Designing a minibinder for a TrmH family RNA methyltransferase

A loop tyrosine, touched by side chains from across the binder's sheet, marks this site on the TrmH family RNA methyltransferase of an uncultured Acetatifactor species. Beside it runs a target strand that pairs with the third strand of a 65-residue minibinder. Each effect reflects a model's assessment of the interface, so structures and outcomes alike are computed, not measured.

Target sequence: WVSDIFRNTSSVTVSRPILCVVERPAFRLEQLLDAPAPLFVVLEDLKDPGNLGTIVRTGEGAGVTGIIMSDKTVDIYNPKTIRATMGSIYRVPFVYAQDLPGAVRRMREKGISVYAARLDGETYYDSFCFQKGTAFLIGNEGRGLSGELTSCAESLLKIPMEGQVESLNAAVSAALLMYEAHRQRS

Starting binder: MRLRLKVWVERVDGERFVTVVAELVDPNDPNPGRALIVPARVESDEEVREVVELARRLGEERLSQ

Co-folded model of the target and the binder:
């Protein structure tokens, strides 16, 4: 579809210095919630454009249904993010939610299991079943998830760590969770 | 619905790029609507202005339907 959109506009825009023109549809949370066994990544105030781009690219690879973001999350159209997606931004659905806890509650109402990754989680991430509707909450790079959003989660999960490591990069954490879900669904 | 243009100019490996995003926005809904993403390599401020004007024109033509 990206190729088709580009071809439809290329006679107007494909000249130096224009590289391409890509049209993106609007997405609405309710439409994404109706997917069979959806897989979501929910981002609360993620600030690093590279992390967001990596999460979007990894999400396409893992087969996510969509990326749901708080209003304070970095602009997905930041060109650093666009480049880091390596094209996935044009294919992966995303939504910015004004009320992120409300969006998570909507997910739970639809039977989607919502997980927050925490150091103080009691159960390792690979002990949960991610074969049904699943959403992973990923927090701000500095302060993590808010208490309010964490309280919306069904379960707290832990990524086991060795040594004195207290946390992983947000995109790495998201990738581990998404690809465990992918492994289970394969 | 209103058309909003967002413009970034950056230098990558010594080359200058502009990215213009033309998007339909509802002032009462923070979730963005339909959008056009127009990345281009540019060599001057004049070429930046040309890409911005192109993105604006295409946004008016393509997104308001």
């Amino acid at each position: 579809w990206v190729s088709d959109i580009f071809r439809n506009t290329s006679s107007v825009t494909v000249s130096r210095p224009i590289l391409c023109v890509v049209e993106r549809p609007a997405f609405r949370l309710e439409q994404l919630l109706d997917a069979p066994a959806p897989l979501f990544v929910v981002l609360e105030d993620l600030k690093d454009p590279g992390n967001l781009g990596t999460i979007v690219r990894t999400g396409e690879g893992a087969g996510v249904t969509g990326i749901i973001m708080s209003d304070k999350t970095v602009d997905i159209y930041n060109p650093k993010t666009i480049r880091a997606t390596m094209g996935s931004i044009y294919r992966v659905p995303f939504v910015y939610a004004q009320d992120l806890p409300g969006a998570v509650r909507r997910m739970r109402e639809k039977g989607i299991s919502v997980y927050a990754a925490r150091l103080d989680g009691e159960t390792y991430y690979d002990s949960f079943c991610f074969q049904k509707g699943t959403a992973f909450l990923i927090g701000n790079e500095g302060r993590g998830l808010s208490g309010e959003l964490t309280s919306c989660a069904e379960s707290l999960l832990k990524i086991p760590m060795e040594g004195q490591v207290e946390s992983l990069n947000a995109a790495v954490s998201a990738a581990l969770l998404m690809y465990e879900a992918h492994r289970q669904r394969s | 619905m209103r058309l909003r243009l967002k413009v970034w100019v950056e230098r990558v490996d010594g080359e200058r790029f502009v990215t213009v995003v033309a998007e339909l926005v509802d002032p009462n809904d923070p979730n963005p609507g339909r959008a056009l993403i127009v990345p281009a390599r540019v060599e001057s401020d004049e070429e930046v202005r040309e890409v911005v004007e192109l993105a604006r024109r295409l946004g008016e033509e393509r997104l308001s339907q």

All mutations are in the binder. Each mutant is made from, and compared with, the baseline, meaning the best design so far.

1. What does E10Q/D29A do to binding? Prediction: Computed binding goes down. Q10, on the first strand, still touches target P79 but loses the salt bridge to target R83, while loop residue A29 loses the bridge to target R28. Either charge pair could account for the decline.

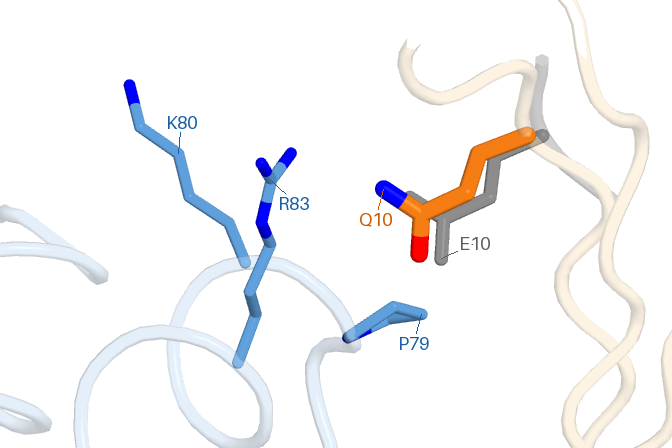
E10Q near target P79, K80 and R83, with the old side chain gray, the new one orange and target residues blue. These views use one predicted model apiece and draw its polar contacts as dashes; the discussion ignores those that don't recur across predictions.

2. How does V21I/L36V/I37L fare? Prediction: Predicted affinity is about unchanged, and the baseline stays. Binder I21 still meets target Y77, and L37 keeps the contacts of isoleucine. The shorter V36 only grazes the target strand, but binder V38 and A40 gain contacts with target I18 and P17, perhaps compensating.

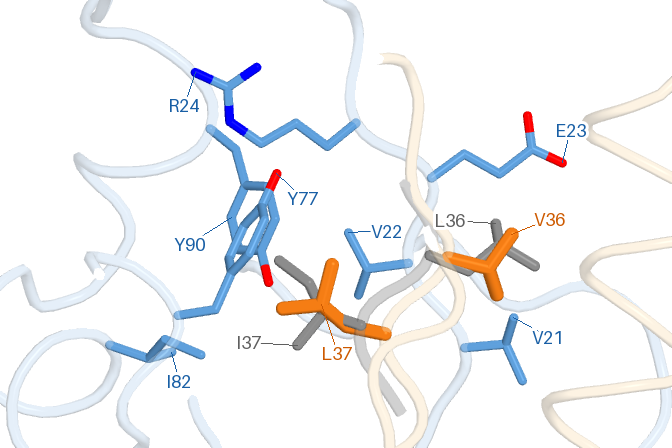
I37L and L36V with target V21, V22, E23, R24, Y77 and Y90.

3. What follows from N31F/V42F, both in loops? Prediction: This mutant is a far poorer predicted binder. Phenylalanine cannot reproduce the side-chain hydrogen bonds from N31 to the backbone of target F27 and Y96, while V42 only brushes target P17 in the baseline. The mutant cannot be placed reliably on the target, so the cause is uncertain.

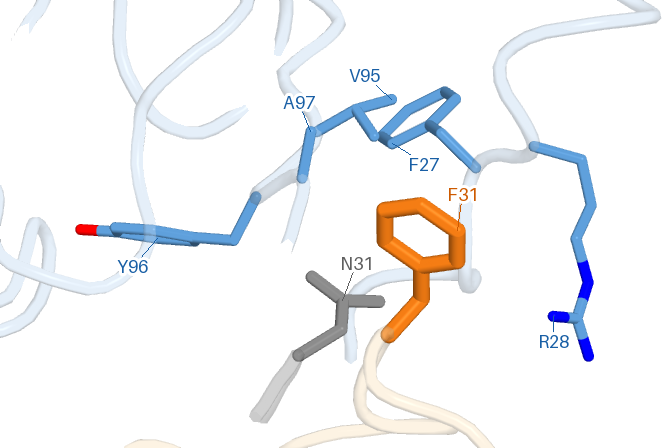
N31F with target F27, R28 and Y96.

4. Does V21H/E47D/L54F change binding? Prediction: Predicted affinity decreases. Binder H21 stays against target Y77. In the helix, D47 loses a faint contact with target P17, and F54 reaches target V12, I18 and V21. Binder W8 and E10 lose some packing on the target's D75 to P79 loop, which may outweigh that gain.

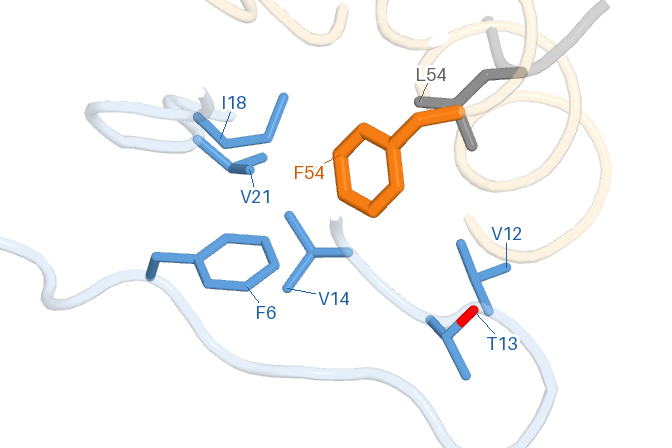
L54F with target V12, V14, I18 and V21.

5. What is the effect of A35Y on the third strand? Prediction: It is predicted to weaken binding. Y35 lies against target R24 and Y77, but alanine's backbone hydrogen bond with R24 disappears, as does the bond from binder N31 to target F27. The ring probably disturbs strand pairing, despite a new backbone bond between binder G33 and target A26.

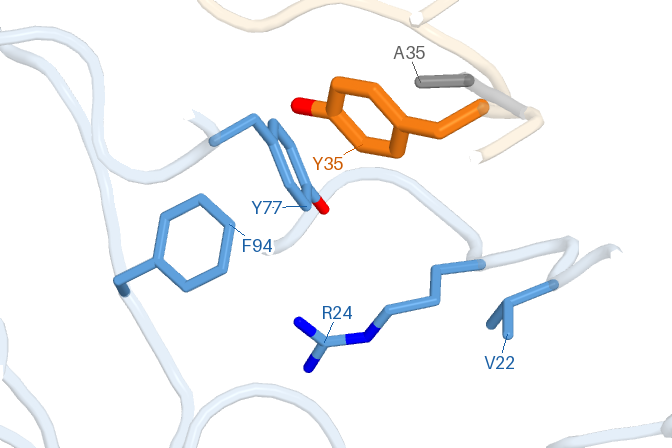
A35Y with target V22, R24, Y77 and F94.

6. How does P32G/R62M compare? Prediction: Computed binding holds roughly steady, and neither mutation is kept. Loop residue G32 gives up proline's packing against target Y96, and helix residue M62 loses the salt bridge to target E23. Binder R34 still pairs with that glutamate, which may cushion the loss.

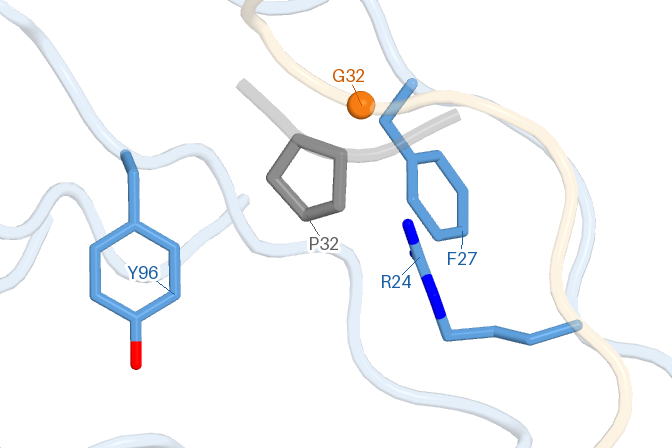
P32G with target R24, F27 and Y96.

7. What happens with W8Y/G33A/P39E? Prediction: The combination is predicted to destabilize the complex. On the first strand, Y8 hydrogen-bonds to target D75 and touches P79, but lacks tryptophan's packing against Y77 and N78. That loss may outweigh new backbone bonds from A33 to target A26 and from E39 to target L19 and C20, though no mutation is isolated.

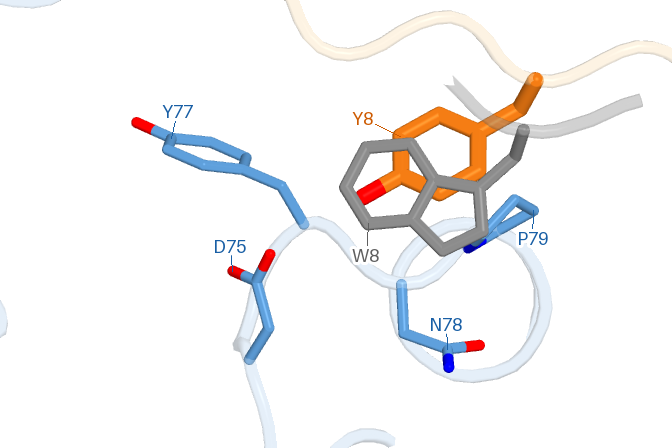
W8Y with target D75, Y77, N78 and P79.

8. Where does K6Q/R34W/I37V leave binding? Prediction: Computed binding goes down. The salt bridges from K6 to target D75 and from R34 to target E23 become hydrogen bonds, and binder R62 also loses its bridge. V37 keeps its backbone pairing but no longer reaches target R24. Lost charge pairing is a plausible cause.

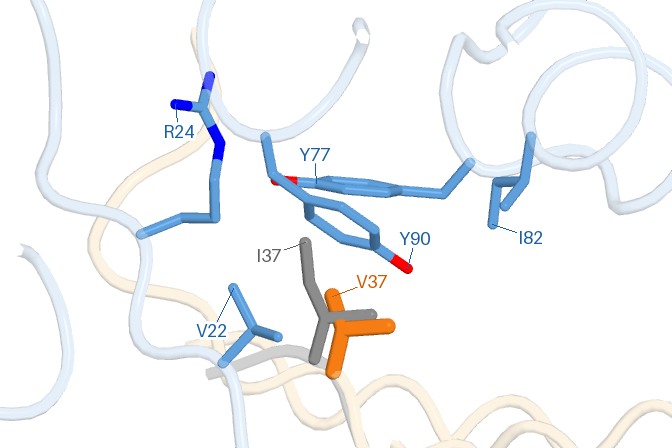
I37V with target V22, R24, Y77 and Y90.

9. What does K6N/I37P/V51I do? Prediction: Predicted affinity decreases sharply. No dependable bound arrangement emerges, so any explanation is tentative. Proline lacks the backbone NH used in strand pairing and may break the link from position 37 to target V22. N6 removes the charge facing target D75, while helix position 51 has no lasting contact to lose.

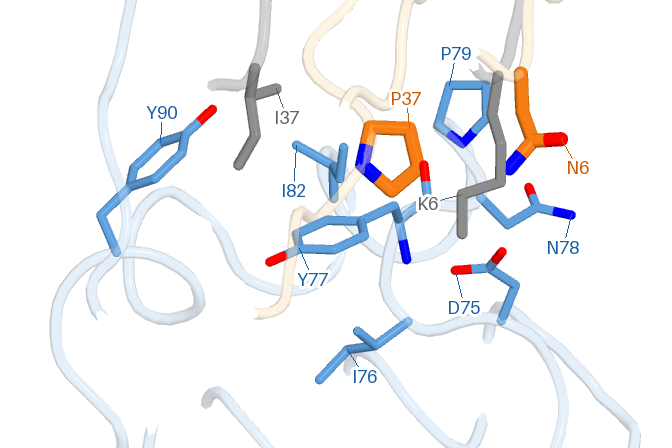
I37P and K6N, laid onto the earlier design's pose, with target D75, Y77 and Y90.

10. Does F17Y on the second strand make a difference? Prediction: Predicted affinity stays about level, and the mutation is not retained. F17 has no persistent target contact here, and Y17 merely skims target W1, so the added hydroxyl seems to have little to engage.

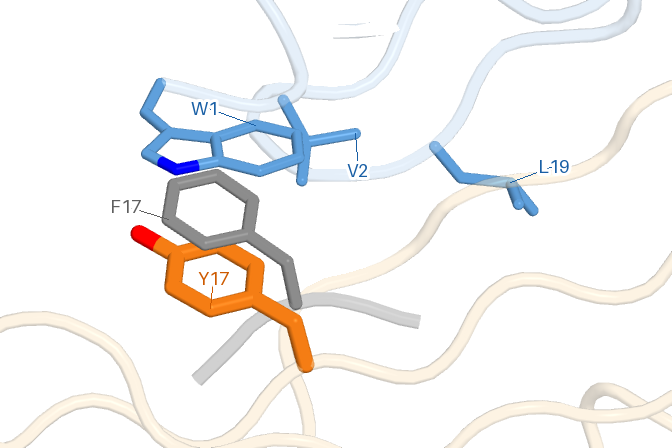
F17Y with target W1, V2 and L19.

11. How does W8M/R41A/R62Q perform? Prediction: It is a poorer predicted binder. M8 keeps target P79 but loses D75, Y77 and N78, and neither A41 nor Q62 stays in contact with the target. Since mutant 6 tolerates losing R62 and R41 makes only glancing contact, the missing tryptophan is the likeliest cause.

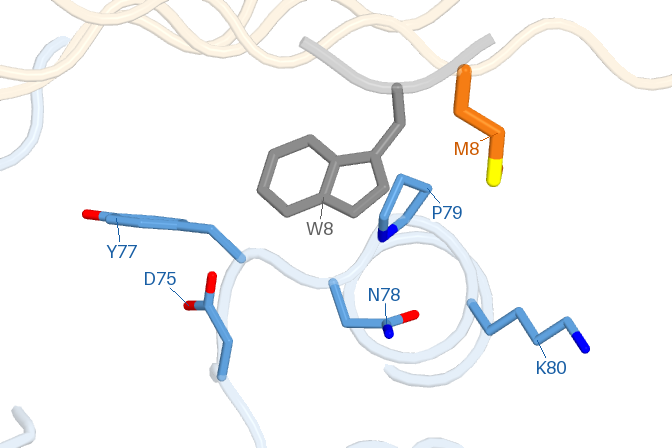
W8M with target D75, Y77, N78 and P79.

12. What comes of P39I on the third strand? Prediction: It is predicted to strengthen binding, and this mutant becomes the baseline. I39 keeps proline's packing against target C20 and adds backbone hydrogen bonds with target L19 and C20. Restoring a backbone NH probably extends the strand pairing. E39 forms the same bonds in mutant 7, where its charge or the accompanying mutations may mask a benefit.

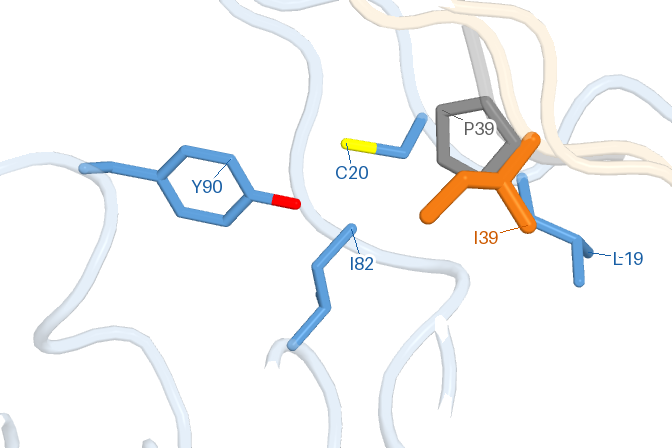
P39I with target L19, C20, I82 and Y90.

13. What is the effect of E10D/F17R? Prediction: Computed binding goes up, and both mutations join the baseline. The shorter D10 preserves the contact with target P79 and the salt bridge to R83, which binder V12 now also touches. F17 meets target W1 and L19 in the P39I design, whereas R17 keeps only L19. These contacts do not clearly explain the gain.

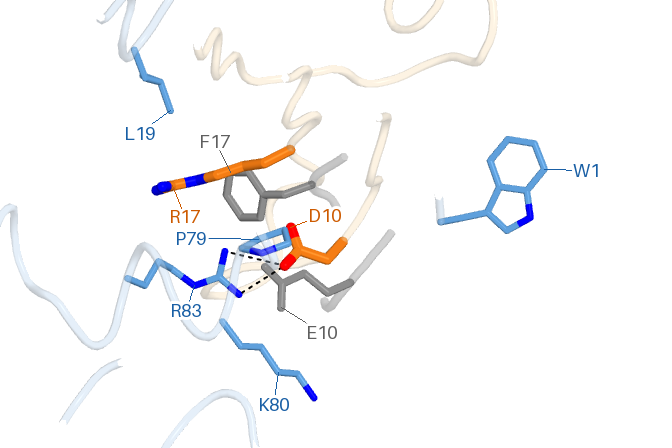
E10D and F17R with target W1, L19, P79 and R83.

14. How does R34Q/L63N affect the complex? Prediction: The pair is predicted to destabilize it greatly. On the third strand, Q34 abandons the salt bridge to target E23 and the packing against P25, hydrogen-bonding to target Y77 instead. In the helix, N63 loses only a marginal contact with target E23. The lost bridge is the leading suspect, although N63 might also unsettle the binder's fold.

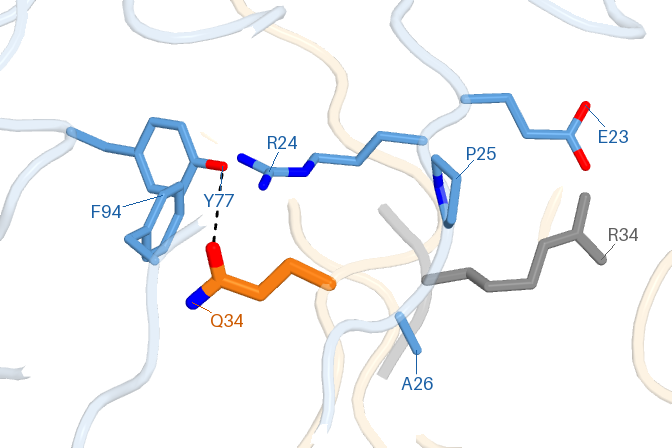
R34Q with target E23, P25 and Y77.

15. What happens with the loop mutations D29E/P32A/G33A? Prediction: Predicted affinity increases, and all three are carried forward. The longer E29 keeps the salt bridge to target R28 and also rests against it. A32 shifts from target Y96 to R28, binder N31 gains packing against Y96, and A33 remains peripheral. A closer fit around the target arginine may explain the joint gain.

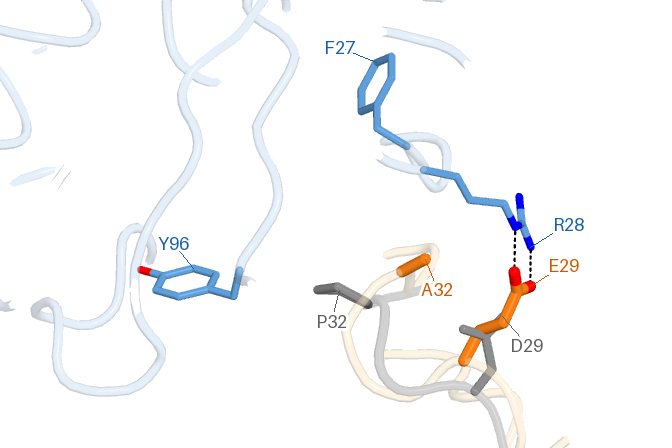
P32A and D29E with target F27, R28 and Y96.

16. How does K6F on the first strand fare? Prediction: Computed binding goes down steeply, so the baseline keeps K6. Phenylalanine loses the salt bridge to target D75 and finds no stable contact in its place. As a lone mutation, it gives the clearest sign that this aspartate favors a positive partner.

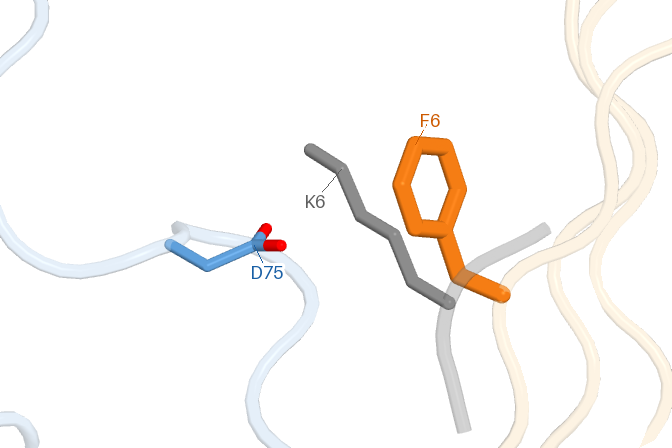
K6F with target D75.

The best design is mutant 15, which carries E10D/F17R/D29E/P32A/G33A/P39I. It is a far better predicted binder than the start, with a confidently modelled interface.

Final binder: MRLRLKVWVDRVDGERRVTVVAELVDPNEPNAARALIVIARVESDEEVREVVELARRLGEERLSQ

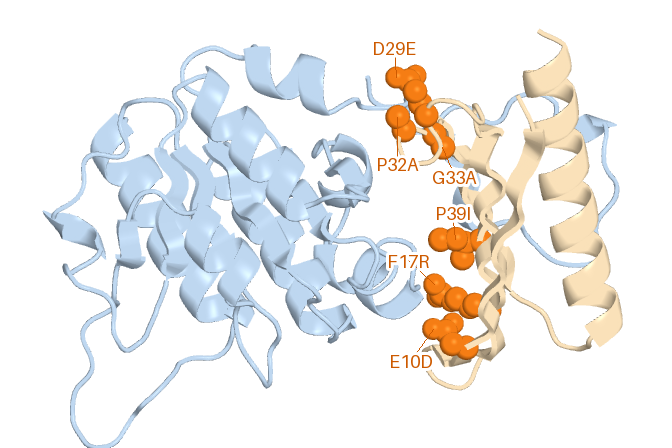
The final complex, with the target pale blue, the binder pale orange and side chains that differ from the start as orange spheres.

The predictions favor a binder strand that pairs along target L19 to R24, with a small alanine at binder position 35, an aliphatic residue such as isoleucine or leucine at 37, and isoleucine in place of proline at 39. Around that strand, they favor complementary charges: binder K6 for target D75, binder R34 for target E23, and acidic residues at binder positions 10 and 29 for target R83 and R28. The broad ring of binder W8 appears to suit the target loop around Y77.

The predictions argue against replacing binder K6 with a hydrophobic ring or crowding position 35. With less certainty, because these mutations come in combinations, they also disfavor proline at binder position 37, a neutral residue at 34, a smaller side chain at 8, and phenylalanine in place of the hydrogen-bonding N31.